Interviewer: The target is a glutaredoxin domain-containing protein from Armatimonadota, and the site mixes greasy side chains with acidic ones along a sheet and a neighbouring helix. How does a nanobody cover the greasy parts while still satisfying the polar groups? Here are the sequences, both numbered sequentially, with no antibody numbering scheme.

Target: MKILVYSTDWCSDCVRSKRLLKREGLVFQEIDIEEVPHSEDEMKVLNGGSRKIPTILIESESGRDILIEPSDPDLKSALNRHRTNG

Starting nanobody: QVQLVESGGGSVQAGGSLRLSCAASGKSFKINAAGWFRQAPGKEREGVAALLTWPGSTYYADSVKGRFTVSLDNAKNTVYLQMNSLKPEDTALYYCAAEVDGETVTLSRKGFDYWGQGTQVTVSA

Structure prediction before any mutation:
């Protein structure tokens, strides 16, 4: 299972979602959309054109999920789908 | 546990090219993210180029896009920065940064755990 989080360092929702990932013992990659040129545009392609953070990409053998500002329950549900089938 | 060593810096005339290398050594690790940063005298360190091996993305500062290319040779654990059409404004101390598979990484100036000491690039008018 591979995880990419589009975020900023000031985003409290991003902090909450990253805390869940750490609590689940998961390794993830993070892109700071204010520091990495054109990464916000890349995120907007994934999430339908808005500056909504966090945007979280999850990929496994089960496929790919894109979560847009997910709640902790929705994030955990997505993680479980990828962990169980992956 | 990972050591990064830059090489390939030097002096070149404007319009010239240089290729920077950043060799990672240590235990058998696989690089999953890398970045090149630069700092000119009196300026803040800035990101130049970055790559993620998954999803396979590369990123460039607007000032270097089309002129610089970041790449990774997995077999050698070496990150490259090909710098073409160099300008005096590219003069700086260039740093590589990297992260390895199995560790969490943030693509930012402060998110990499492994950094080189830097290599000087000087571009004369």

Designer: It starts with a division of labour. The binder's CDR3 pairs backbone to backbone with the target strand at F28 and E30, while CDR2 covers target L4, I31 and L57 and hydrogen-bonds to E42 and E59. All structures and binding effects here are computed, and none has been tested experimentally. Each variant carries one swap and is compared with the reference, the best design so far.

Interviewer: Would Y59H be expected to raise or lower binding?

Designer: It is predicted to lower it by a lot. In CDR2, binder Y59 lies against target I31, V36, S39 and E42, and hydrogen-bonds to E42. The histidine variant has no reliable modelled pose, so I can only infer that a shorter, more polar ring cannot both cover that patch and reach the glutamate.

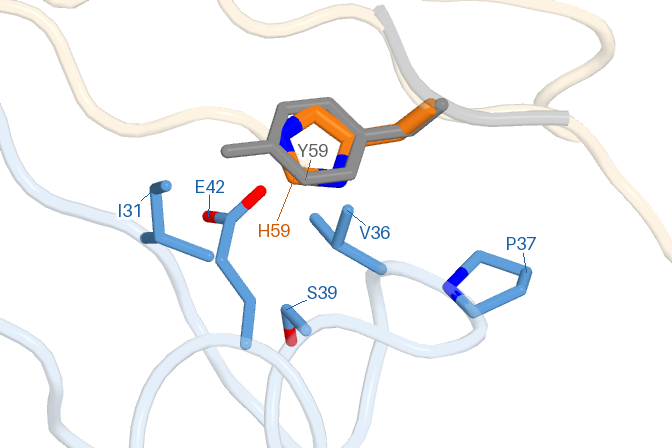
Y59H beside target I31, V36, S39 and E42, with the old side chain in gray, the new one in orange and target residues in blue. Only one of the repeated predictions is pictured each time, with dashes for its possible hydrogen bonds; some don't hold up in repeat predictions, and the text doesn't count them.

Interviewer: I'm tempted to drop S108G from the panel. Would I miss a better binder?

Designer: Yes, it is predicted to bind better, and it becomes the reference. The CDR3 serine only grazes target E35, and glycine just brushes D32, E35 and V36. The larger changes are nearby: binder L107 gains a backbone hydrogen bond with target D32, and binder R109 moves against D9, near the like-charged K18. Hydrogen bonds to target F28, Q29 and E35 are lost. Glycine's flexibility may let the loop settle more comfortably.

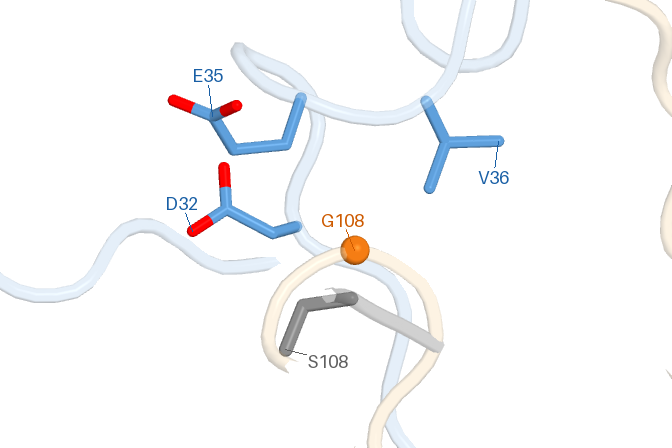
S108G with target D32, E35 and V36.

Interviewer: What happens to predicted binding when that reference carries L107I?

Designer: It probably deteriorates. Isoleucine keeps this CDR3 position's backbone bonds to target E30 and D32 and its packing on I31, and even adds V36, though binder R109 slips off D32. The contacts don't clearly explain the decline. Branching next to the backbone may fit less well here.

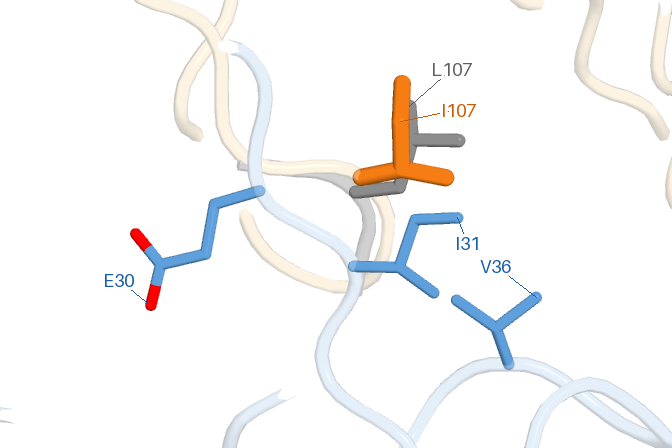
L107I with target E30, I31 and V36.

Interviewer: Is W54V something I'd regret ordering?

Designer: Probably, since predicted binding gets much worse. In CDR2, binder W54 spreads across target K2, I3, L4, L57 and E59, and hydrogen-bonds to E59. With valine, the model finds no convincing placement. A small side chain presumably leaves that broad surface uncovered, and valine has no side-chain donor for the glutamate.

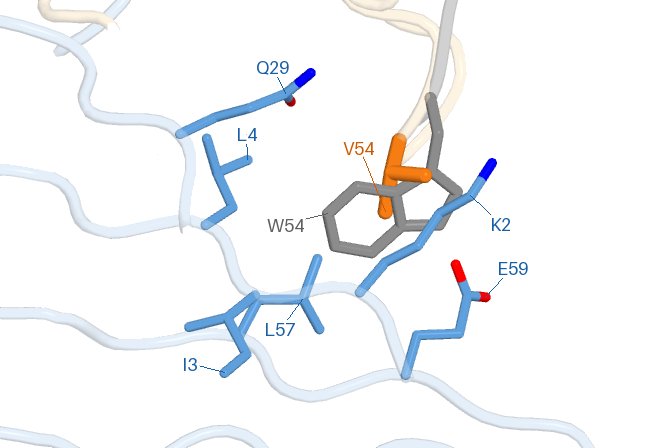
W54V with target K2, I3, L4, L57 and E59.

Interviewer: What is the expected affinity change for T106Y?

Designer: A decrease. Binder T106, in the paired stretch of CDR3, touches and hydrogen-bonds to target E30. Tyrosine still touches E30, but reaches past it to bond with D9 and D32. Binder R109 meanwhile loses its contact with D9 and its salt bridge to E30. Hydrogen bonds return elsewhere, to target F28, Q29 and E35, without rescuing the variant. The ring may simply be too bulky for this acidic corner.

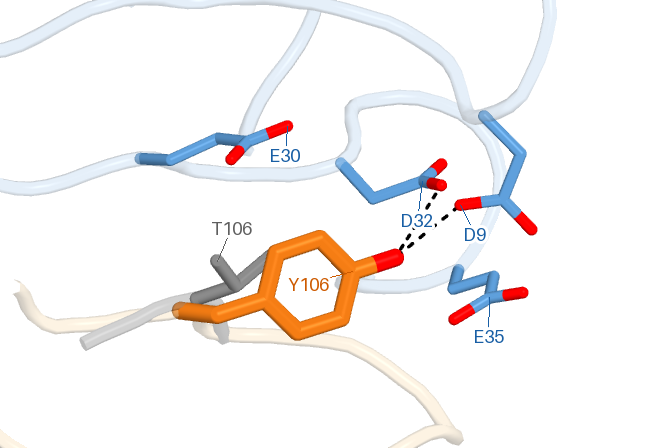
T106Y with target D9, E30, D32 and E35.

Interviewer: Is V105F predicted to raise binding or lower it?

Designer: Raise it, most likely, so it joins S108G in the reference. Both side chains at this CDR3 position rest on target Q29, but phenylalanine offers a broader, flatter face. The position's backbone now pairs with F28 as well as E30, binder W54 regains its backbone bond to Q29, and binder L107 reaches V36. Those restored bonds also appear with T106Y, so I suspect the ring's fit matters more.

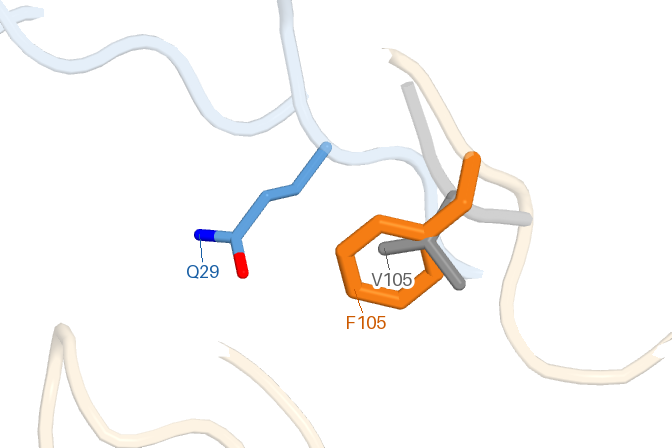
V105F with target Q29.

Interviewer: If I leave out W54H, do I lose a better binder?

Designer: No, predicted binding declines sharply. Histidine is aromatic and can donate a hydrogen bond, yet no dependable pose emerges to replace tryptophan's contacts with target K2, I3, L4, L57 and E59. Taken with valine, this suggests that the patch needs the large, mostly nonpolar surface of the indole.

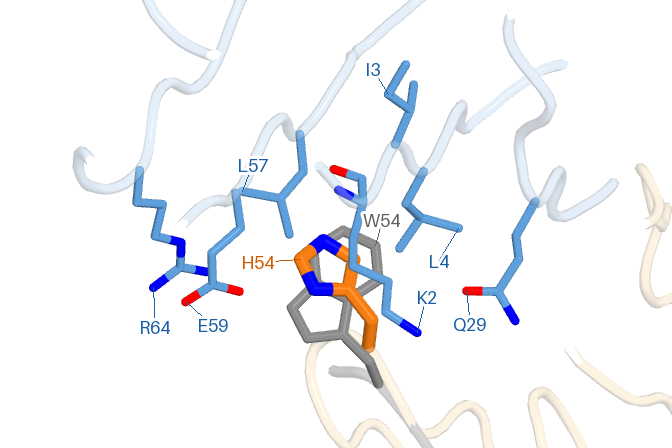
W54H with target K2, I3, L4, L57 and E59.

Interviewer: How does modelled binding respond to P55T?

Designer: It probably deteriorates badly. Binder P55 follows the tryptophan in CDR2 and sits against target L4. The threonine variant's pose is too uncertain to read. Proline restricts the backbone, so its job may include holding the loop in a shape that presents W54.

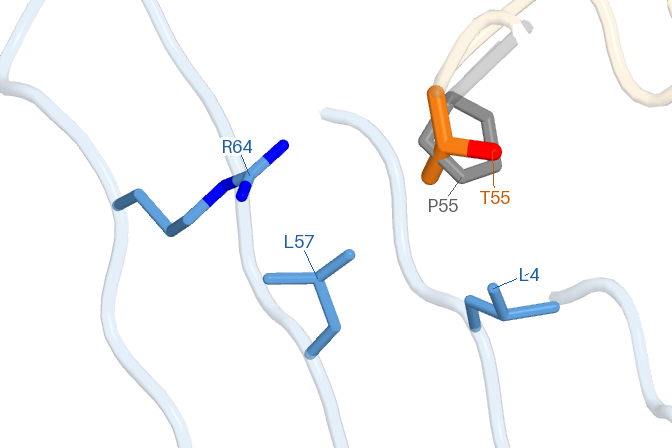
P55T with target L4, L57 and R64.

Interviewer: Would I regret ordering E103T?

Designer: No, it improves predicted binding and is carried forward with S108G/V105F. Glutamate and threonine both make only glancing contact from CDR3 with target V27 and F28, so the contacts don't explain the gain. Removing a negative charge near an acidic site could help, as could threonine's liking for an extended backbone.

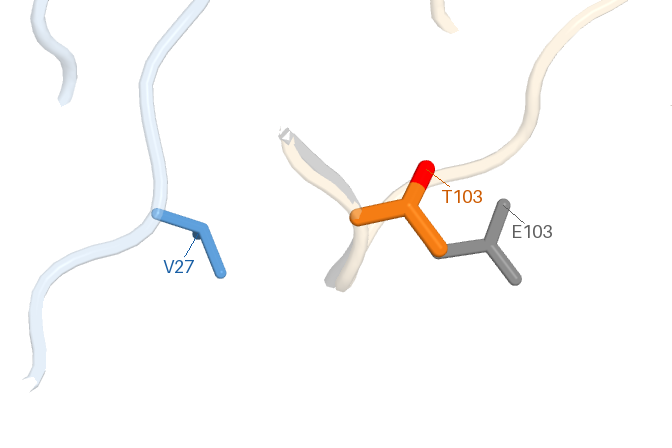
E103T with target V27.

Interviewer: What affinity change do you expect from F105W?

Designer: A large decrease. The backbone still pairs with target F28 and E30, but tryptophan loses the packing that phenylalanine has on Q29. Binder R109 also gives up a hydrogen bond to target S7. My reading is that the double ring is too big to lie where the single ring does.

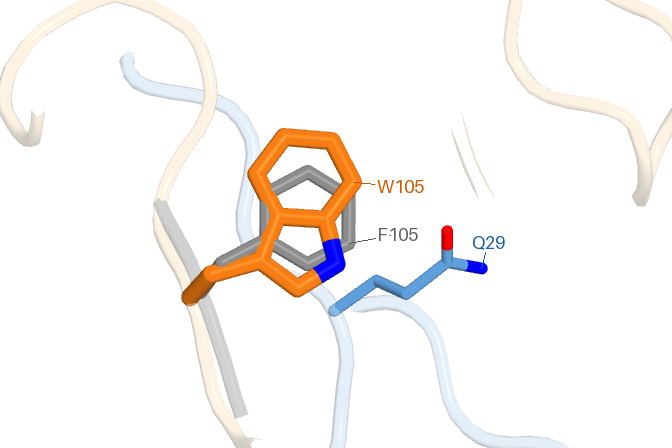
F105W with target Q29.

Interviewer: And F105K, would that be expected to raise or lower binding?

Designer: The prediction is a steep drop. A positive charge might seem attractive near target E30, but this variant yields no trustworthy pose. The phenylalanine rests on the neutral Q29, and a flexible, charged chain is presumably a poor substitute for that compact nonpolar face.

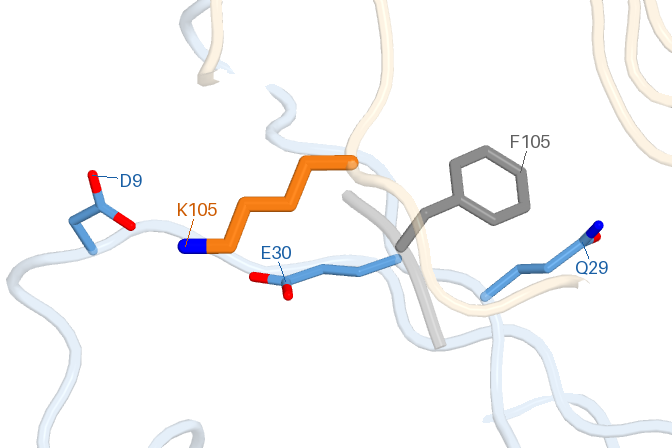
F105K with target D9, Q29 and E30.

Interviewer: Would dropping R109I mean missing a better binder?

Designer: No, it is predicted to bind about the same, and the reference keeps arginine. In CDR3, binder R109 forms salt bridges with target E30 and D32, hydrogen-bonds to S7 and lies against D9. Isoleucine makes no lasting contact, and binder L107 also loses its backbone bond to D32. Arginine's attractions may be offset by the cost of shedding water and by repulsion from target K18. Evidently an impressive set of contacts can add little overall.

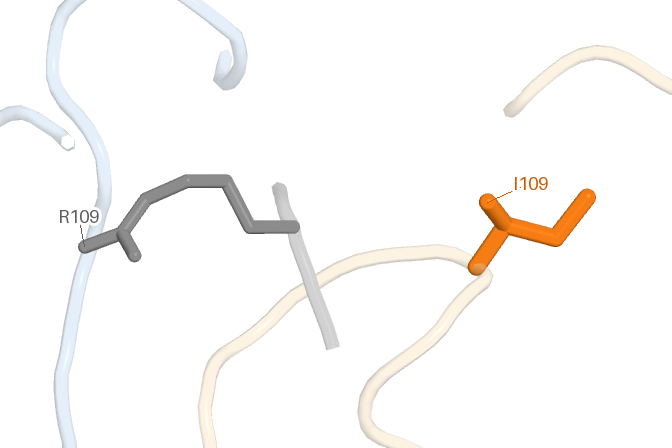
R109I, with the old binder laid onto the new pose and no target residue near enough to be drawn.

Interviewer: What happens to computed binding with P55R?

Designer: It probably falls a long way. Arginine trades proline's contact with target L4 for packing on L57 and a salt bridge to E59, but it also approaches the positive R64. The backbone bond to target Q29 passes from binder W54 to binder N32. That suggests a shifted fit, for which the new salt bridge does not compensate.

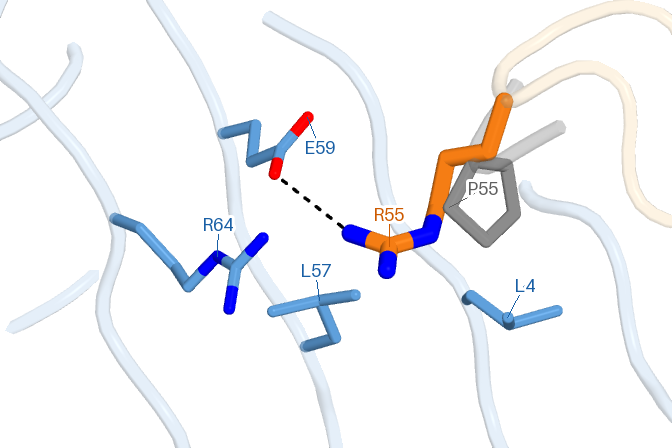
P55R with target L4, L57, E59 and R64.

Interviewer: Is P55Y an order I'd regret?

Designer: Probably, as modelled binding gets far worse. Tyrosine keeps the contact with target L4 and adds L57 and E59. However, binder W54 leaves L4 and L57 for F28 and Q29, and its backbone bond to Q29 again passes to binder N32. Tyrosine appears to take over the tryptophan's place. With small, charged and aromatic replacements all faring poorly, proline's compact, rigid ring looks important.

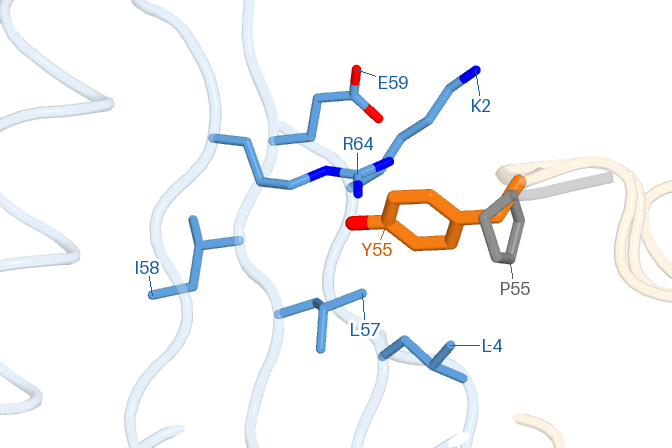
P55Y with target K2, L4, L57, E59 and R64.

Interviewer: What is the expected change in affinity for L107Y?

Designer: A marked decrease. Tyrosine retains the backbone bonds to target E30 and D32 and the contact with V36, but loses leucine's packing on I31. Binder R109 lets go of target S7 too, though R109I argues against blaming that. Since isoleucine also falls short, this spot seems to prefer leucine's particular shape.

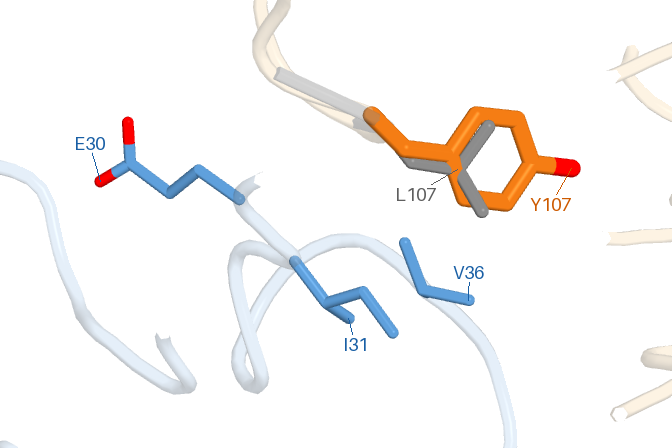
L107Y with target E30, I31 and V36.

Interviewer: Is T106H predicted to raise or lower binding?

Designer: It is expected to lower it considerably. Like threonine, histidine touches and hydrogen-bonds to target E30, while binder R109 swings away from S7, D9 and K18 to form a salt bridge with E35. Those changes hardly account for so large a loss. Both rings tried here do worse, so a small, strand-favouring residue may suit this position best.

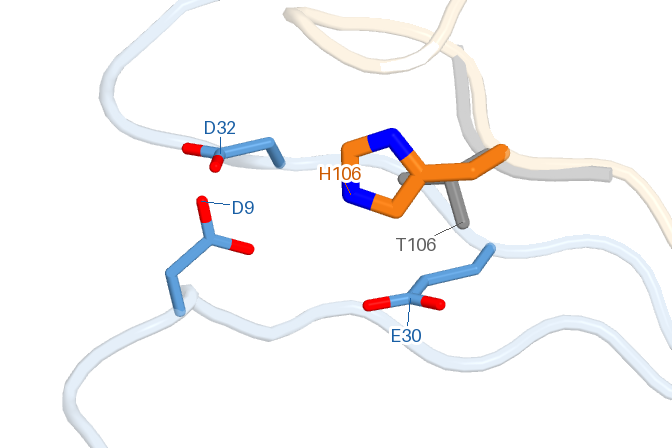
T106H with target D9, E30 and D32.

Interviewer: Could I skip G102M without missing a better binder?

Designer: Yes, binding is predicted to decline. Methionine turns a faint CDR3 contact with target V27 into real packing, while binder R109 loses its bond to target S7. The extra packing does not pay off, perhaps because the loop needs glycine's freedom to bend here.

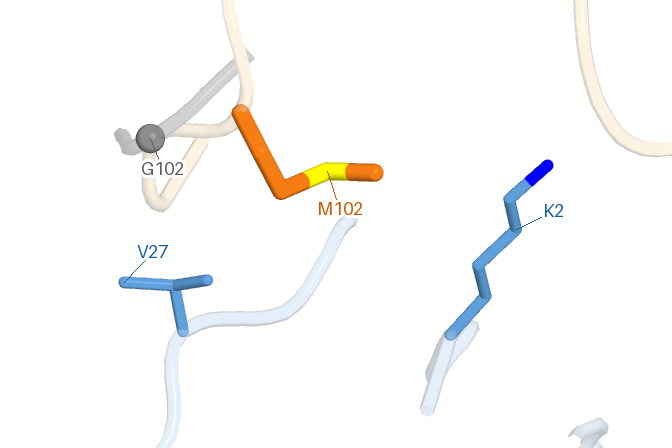
G102M with target K2 and V27.

Interviewer: What does N32L do to predicted binding?

Designer: It probably weakens it. This CDR1 position scarcely reaches target Q29 with either side chain, so the contacts offer no explanation. Asparagine might support the binder's own loops in a way leucine cannot.

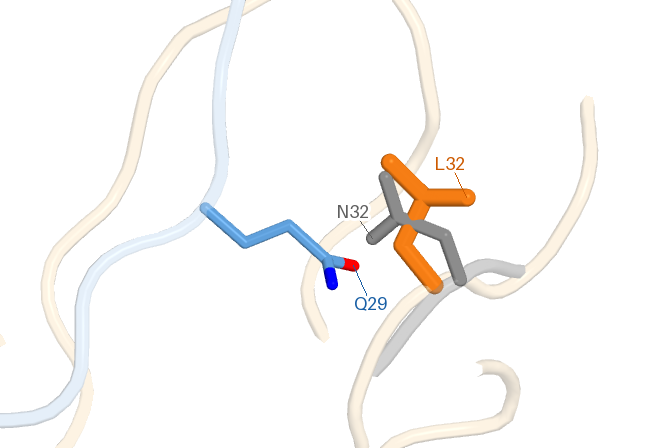
N32L with target Q29.

Interviewer: Which design comes out best overall?

Designer: The one carrying E103T/V105F/S108G, all in CDR3. It is predicted to bind far better than the start, although confidence in its modelled interface is only moderate.

Final nanobody: QVQLVESGGGSVQAGGSLRLSCAASGKSFKINAAGWFRQAPGKEREGVAALLTWPGSTYYADSVKGRFTVSLDNAKNTVYLQMNSLKPEDTALYYCAAEVDGTTFTLGRKGFDYWGQGTQVTVSA

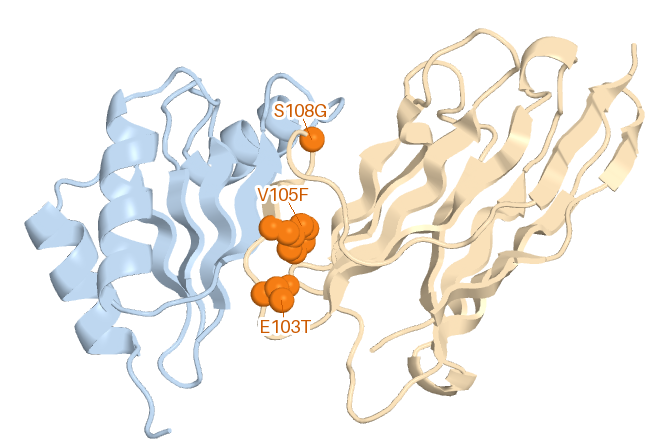
The whole final complex, with the target in pale blue, the binder in pale orange and the side chains that differ from the start as orange spheres.

Interviewer: So what does this target want from a binder?

Designer: The predictions favour a CDR2 that keeps W54 spread over the patch around target L4 and L57, the rigid P55 beside it, and Y59 covering I31 and V36 while bonding to E42. They favour a CDR3 paired with the target backbone at F28, E30 and D32, with phenylalanine at 105 on Q29, threonine at 106 by E30, and leucine at 107 on I31 and V36. Around that stretch they prefer glycine at 102 and 108 and threonine over glutamate at 103, along with asparagine at 32 in CDR1. Arginine at 109 appears optional.

They argue against shrinking W54 or Y59, replacing P55, putting lysine or tryptophan at 105, and adding rings at 106 or 107. On this site, an extra salt bridge or more contact seems to count for less than side chains that fit without disturbing their neighbours.